# Nanobody variants against a bacterial cystatin domain-containing protein

Target, a bacterial cystatin domain-containing protein: MSTKEATKPHVVGGWSAYHKLTPEDQKVFNEAMKGFVGVKYTPQSVSTQVVAGMNYRFKCIASMPPSEVEWEAIVEIFRPLNGAPYITGIIRL

Starting nanobody, numbered sequentially: EVQLVESGGGLVQPGRSLTLSCAASGFSVQYAIMTWYRQAPGKQRELVAFIVVGRIHYADSVKGRFTISRDNAKNSIYLQMNSLRPEDTALYYCAAKPLEIARGEGYYTYWGQGTQVTVSS

Co-folded model of the target and the binder:
């Protein structure tokens, strides 16, 4: 039998203002999303937080081609100091 | 409802191999962080490995011996455990954190009941 534990939302502290993606931000997003299928997320801006590595929040336009419907989502990604970045969550707005 | 069902545990001799399975329902494993944990008697639960889109991670103690994998069609993950040692003896748990939530909701981690692995002569 499975059990369930709630994970409370993190208190946001030390996050940058949302800004245009740098080329490195784009590389991080592309690497973390490599192999992700279904919904297409197109980042519009990003907020970062320095930790042991970097936390990212990408504001994205989400779509599911060939449908023309779009919506907004925040894609959360962690880049460790040593290793590839990866998705840690998706918040649909 | 989310469910995680582990299987494949057992008693094996040192140096042998086992494959653990975790079958999931109620969400897609390809859109989740899927993790194997283990807990030996009297010890804290420890992360063994996780898989998520773009990343696989292993604890140092199992690197090179264990392999995590995902089968999206069967909605399952696996842990191939090679070169087993007595210190790998533990109750092994599958855990899942589905990635997508709506604004205002919190993330949940779901746990299986565990499958026992015992490595002894």
């Amino acid at each position: 039998m499975s059990t369930k534990e709630a994970t409370k939302p993190h208190v946001v502290g030390g996050w940058s203002a949302y800004h245009k993606l740098t080329p490195e931000d784009q590389k991080v997003f592309n690497e973390a999303m490599k192999g992700f299928v279904g919904v297409k997320y197109t980042p519009q801006s990003v907020s970062t937080q320095v930790v042991a590595g970097m936390n990212y929040r990408f504001k994205c336009i989400a779509s599911m081609p060939p449908s023309e419907v779009e919506w907004e989502a925040i894609v959360e990604i962690f880049r460790p100091l040593n290793g590839a970045p990866y998705i840690t969550g998706i918040i649909r707005l | 409802e989310v469910q995680l069902v582990e299987s494949g545990g057992g008693l094996v001799q040192p140096g042998r191999s086992l494959t653990l399975s975790c079958a999931a329902s109620g969400f897609s494993v390809q859109y989740a962080i899927m993790t194997w944990y283990r807990q030996a008697p009297g010890k804290q639960r420890e992360l063994v490995a996780f898989i998520v889109v773009g990343r696989i991670h292993y604890a140092d103690s199992v690197k090179g011996r264990f392999t995590i994998s995902r089968d999206n069609a069967k909605n399952s993950i696996y842990l191939q455990m090679n070169s087993l040692r007595p210190e790998d003896t533990a109750l092994y748990y599958c855990a899942a954190k589905p990635l997508e939530i709506a604004r205002g909701e919190g993330y949940y981690t779901y746990w299986g009941q565990g499958t026992q692995v015992t490595v002894s002569s």

All structures and binding outcomes here are computed predictions, not measurements.

## Trial 1: F50V

F50V probably makes a much worse binder than the starting design and is dropped. In the binder's CDR2, F50 rests against target Y86; with valine, the complex cannot be modelled confidently. The short side chain likely cannot replace the contact between aromatic rings.

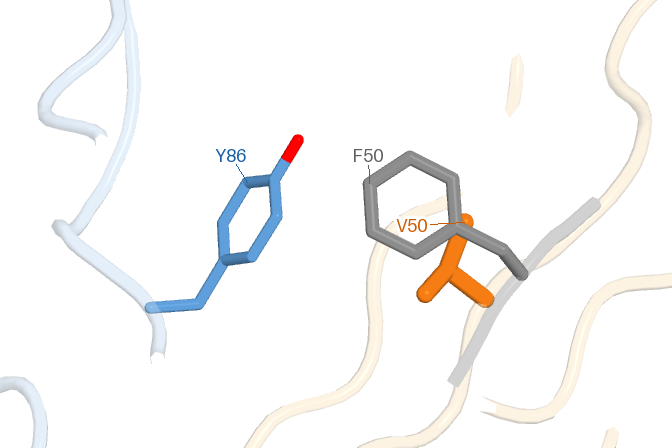
F50V beside target Y86, with the old side chain gray, the new one orange and target residues blue. These views use one predicted model apiece and draw its polar contacts as dashes; the discussion ignores those that don't recur across predictions.

## Trial 2: R55Y and Y107G

If you make R55Y and Y107G, predicted binding goes up, and this becomes the best design so far. In CDR2, Y55 trades arginine's hydrogen bond to the target A84 backbone for packing against A84, and still contacts target Y86. In CDR3, G107 keeps a backbone hydrogen bond with target T7 but loses tyrosine's contacts with target E76, G89 and I90. This trial alone cannot apportion the gain.

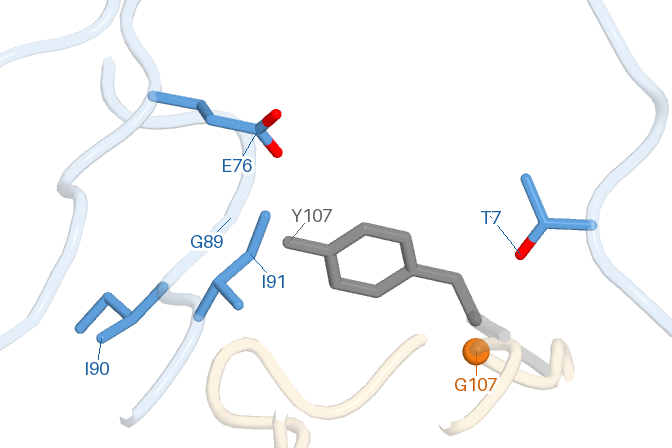
Y107G with target T7, E76, G89, I90 and I91.

## Trial 3: L99W

The edit under evaluation is L99W, and predicted binding is far looser than for the best design so far. In CDR3, L99 lies against target I87, T88 and I90. Tryptophan reaches target F36 but loses the T88 contact and a backbone hydrogen bond with I90, while binder Y31 loses target F36 and V37. The bulky ring may crowd out its neighbours.

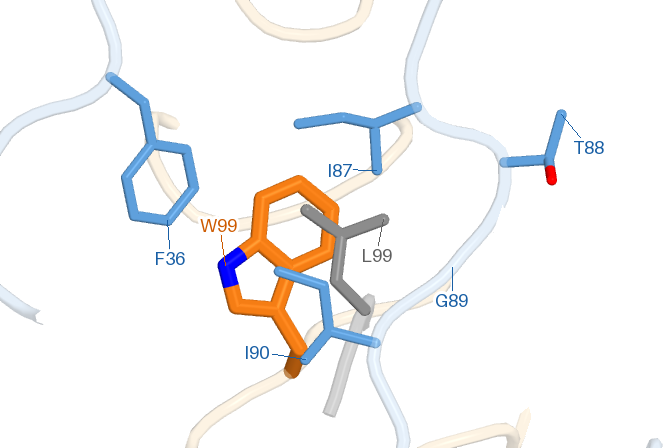
L99W with target F36 and I87 to I90.

## Trial 4: V53Y and Y55V

Together, V53Y and Y55V are predicted to make a much worse binder. Beforehand, V53 in CDR2 nestles against target G35, F36 and I87, and Y55 covers target A84 and Y86; afterwards, no reliable placement emerges. Crowding at 53, lost surface at 55, or both could be responsible.

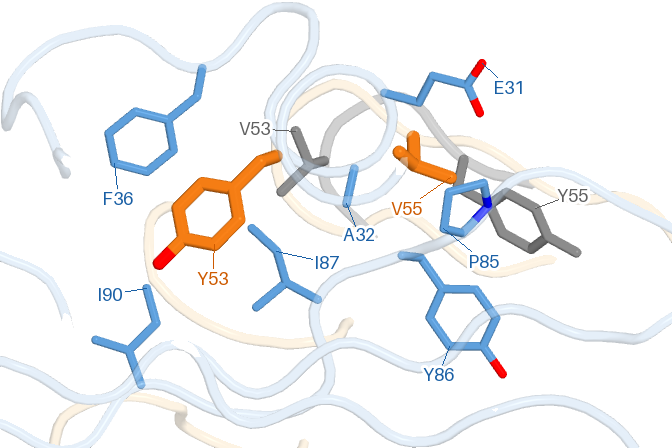
V53Y and Y55V near target F36, P85, Y86 and I87.

## Trial 5: V52F

With V52F, modelled binding drops sharply. V52 in CDR2 touches target Y86, whereas the variant has no dependable binding geometry. The space beside that tyrosine may be too small for another ring.

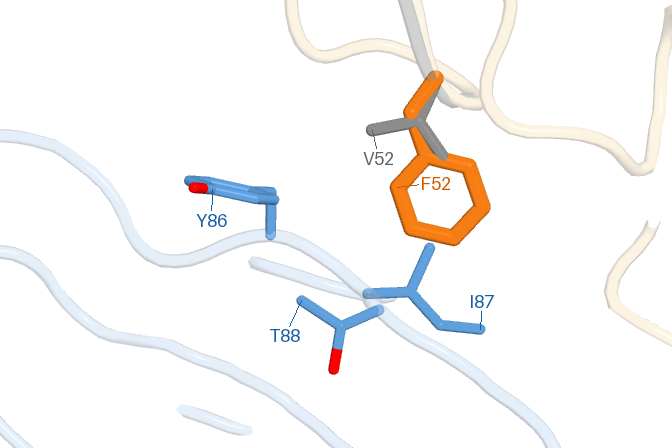
V52F laid onto the earlier design's pose, with target Y86, I87 and T88.

## Trial 6: I33R

This trial tests I33R, which is expected to bind about as tightly as the best design so far and is not kept. I33 in CDR1 contacts target T88, while arginine only grazes target Y86, and binder L99 also loses its hold on T88. Packing on that threonine appears to matter little.

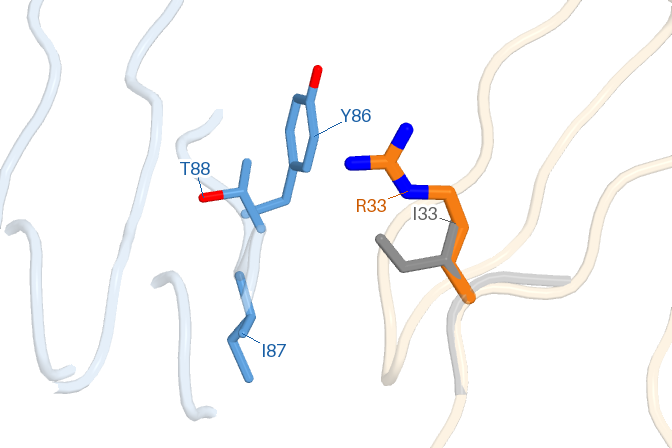
I33R with target Y86, I87 and T88.

## Trial 7: L99V and Y108S

L99V with Y108S probably gives a much worse binder. In CDR3, L99 meets the target strand at I87, T88 and I90, and Y108 lies against target K4 and A6. The variant cannot be placed with confidence. Both edits remove packing surface, but their effects cannot be separated.

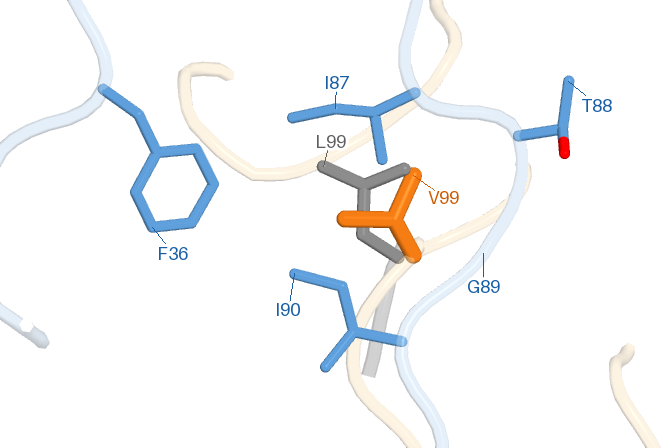
L99V with target F36 and I87 to I90.

## Trial 8: Y55R

If you make the reversion Y55R, predicted binding falls steeply. Binder Y55's packing against target A84 and Y86 gives way to an uncertain pose. This isolates one edit from trial 2: with glycine at binder position 107, tyrosine is strongly preferred at 55, perhaps because a rigid ring covers this patch better than flexible arginine.

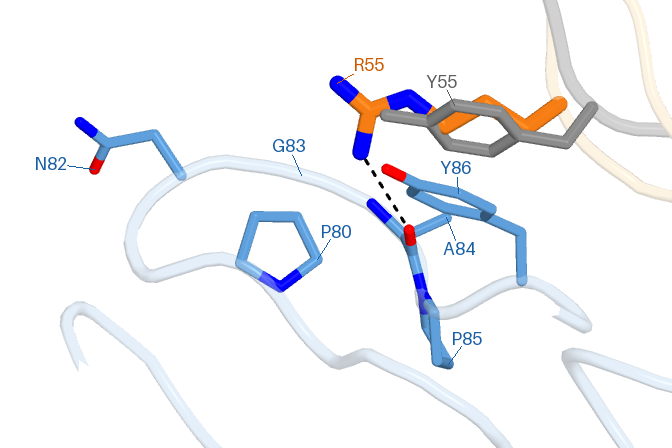
Y55R with target P80 and N82 to Y86.

## Trial 9: G106E

Here the edit is G106E, and the variant is predicted to bind more tightly, becoming the best design so far. Neither residue at this CDR3 position makes a lasting target contact, so contacts do not explain the gain. Replacing glycine might restrain the loop.

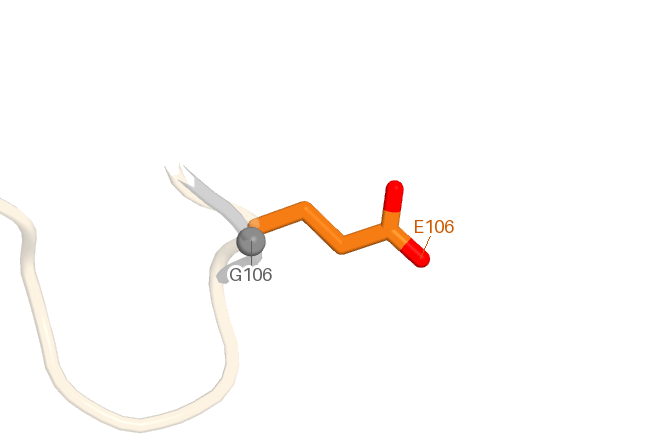
G106E, with no target residue close enough to draw.

## Trial 10: Y55G

Y55G is predicted to make a far worse binder. It removes the ring that rests on target A84 and Y86, and the model finds no convincing arrangement. Like the arginine result, this suggests that the ring helps seat CDR2.

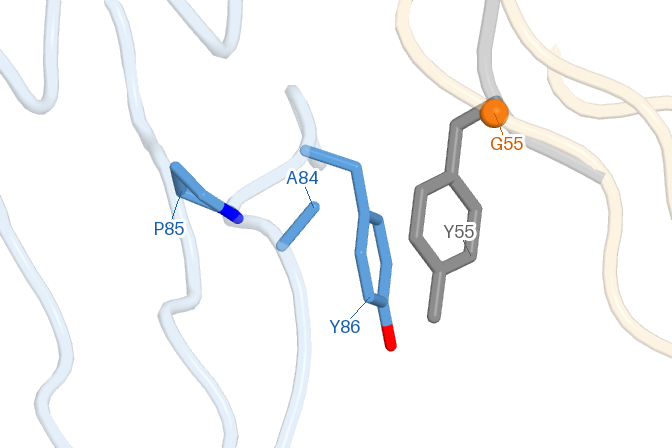
Y55G laid onto the earlier design's pose, with target A84, P85 and Y86.

## Trial 11: V52I

Making V52I sends computed binding far down. Both side chains contact target Y86, so the contacts alone do not account for the loss. Since phenylalanine also fares badly, a tight size limit is plausible, with even one extra carbon too much.

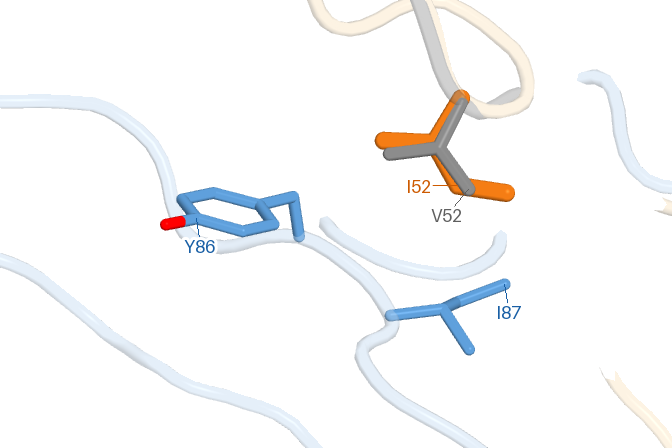
V52I with target Y86 and I87, the old binder laid onto the new pose.

## Trial 12: F50L

F50L is under evaluation, and predicted binding is looser than for the best design so far. Leucine only brushes target Y86, where phenylalanine sits against it. In CDR3, binder E100 and I101 also lose packing along target I90 to R92. The penalty is milder than valine's, suggesting that leucine partly fills the ring's place.

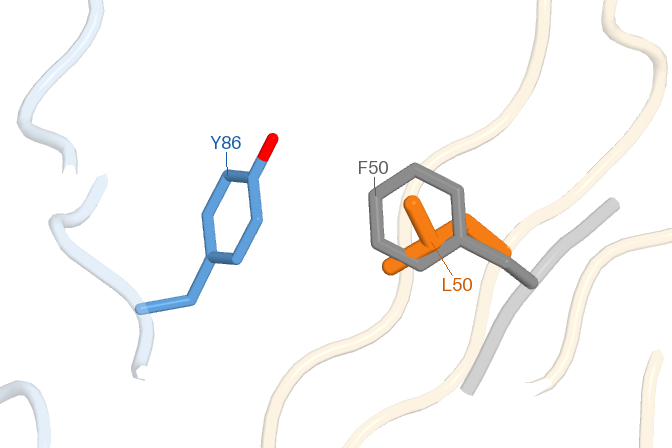
F50L beside target Y86.

## Trial 13: V53E and Y55A

V53E with Y55A is expected to give a much worse binder. No trustworthy pose replaces V53's contacts with target G35, F36 and I87 or Y55's with target A84 and Y86. Burying a charge in a nonpolar patch is usually costly, though losing the ring at 55 could be enough alone.

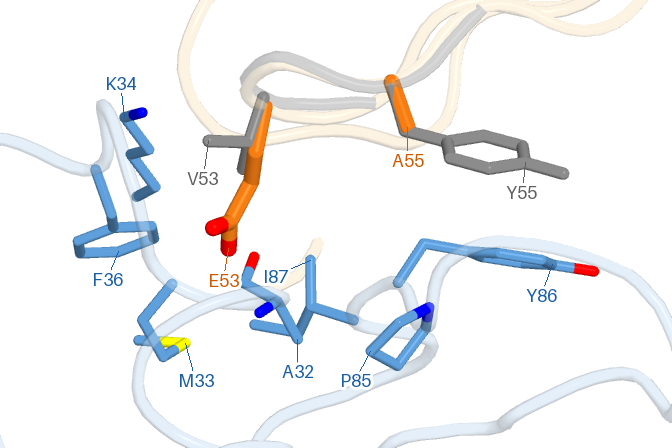
V53E and Y55A laid onto the earlier design's pose, near target F36, Y86 and I87.

## Trial 14: Y31N

If you make Y31N, predicted binding goes down. Y31 in CDR1 leans on target F36 and hydrogen-bonds to the backbone of target V37, while asparagine scarcely reaches either. New contacts from binder Q30 to target V37 and binder E100 to target Y41 apparently do not compensate.

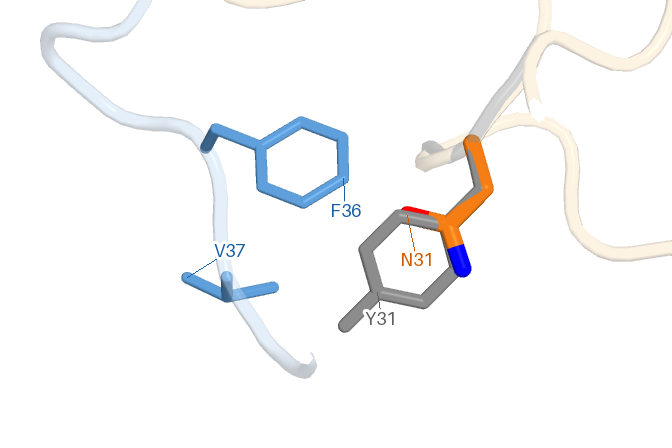
Y31N with target F36 and V37, the old binder laid onto the new pose.

## Trial 15: F50V and A102W

This trial pairs F50V with A102W, and modelled binding is far looser than for the best design so far. In CDR3, W102 lies against target R92, which alanine hardly reaches, but binder V50 loses steady contact with target Y86. Trial 1 makes F50V the likely cause, leaving A102W's own effect unknown.

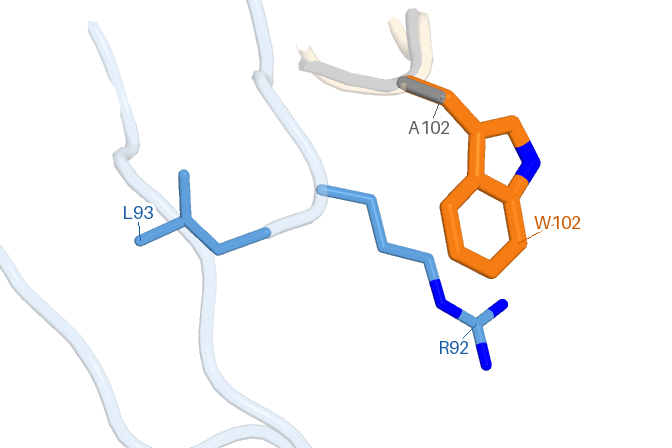
A102W with target R92 and L93.

## Trial 16: G107Y

The reversion G107Y is predicted to make a better binder and is carried forward. Binder G107 has no persistent target contact at this stage. Tyrosine restores backbone pairing with target T7, lies against target E76 and G89, and hydrogen-bonds to E76 and the target I90 backbone. Its ring and hydroxyl seem suited to this partly polar site, implying that trial 2's gain comes from R55Y despite Y107G.

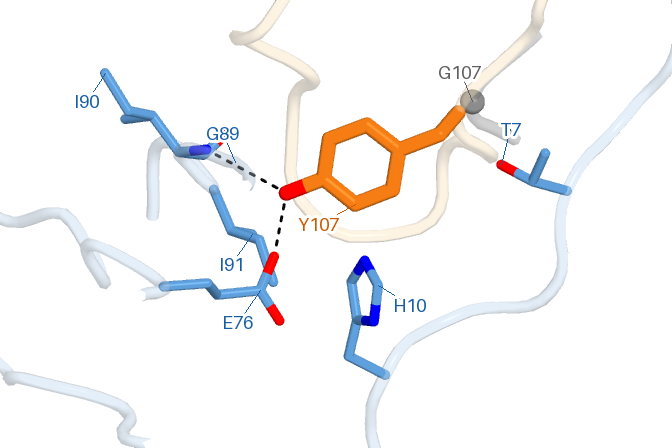
G107Y near target T7, E76, G89 and I90, the old binder laid onto the new pose.

## Trial 17: Y108F and T109G

With Y108F and T109G, computed binding goes down, and neither CDR3 edit is kept. F108 retains the packing against target K4, E5 and A6, and G109 retains the backbone hydrogen bond with E5. These unchanged contacts leave the loss unexplained; a more flexible strand or the missing hydroxyl could contribute.

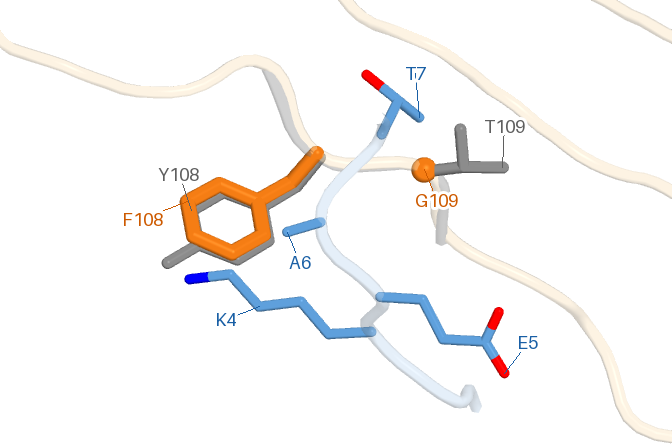
Y108F and T109G with target K4 to T7.

## The final design: R55Y and G106E

The best design overall carries R55Y and G106E and is predicted to bind far better than the start, with a confidently modelled interface.

Final sequence: EVQLVESGGGLVQPGRSLTLSCAASGFSVQYAIMTWYRQAPGKQRELVAFIVVGYIHYADSVKGRFTISRDNAKNSIYLQMNSLRPEDTALYYCAAKPLEIARGEEYYTYWGQGTQVTVSS

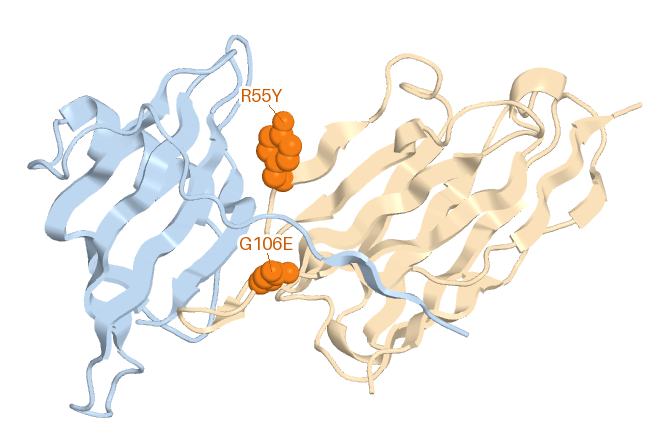
The final complex, with the target pale blue, the binder pale orange and side chains that differ from the start as orange spheres.

## What this target wants from a binder

The predictions favor a close-fitting CDR2 around target Y86, with aromatic rings at binder positions 50 and 55 and a compact valine at 52. Beside target F36, they favor the reach of binder Y31. Binder V53 also sits there, though it is only tested in paired edits.

In CDR3, binder L99, I101 and R103 pair through their backbones with target I90 and R92. Binder Y107, T109 and framework W111 do likewise along the target's N-terminal strand, where binder Y108 adds packing. The predictions prefer leucine to tryptophan at 99, tyrosine to glycine at 107, and glutamate to glycine at 106, despite no steady contact there. Position 33 tolerates arginine.

They argue against enlarging binder residues 52 or 99, and against removing the rings at 31, 50, 55 or 107.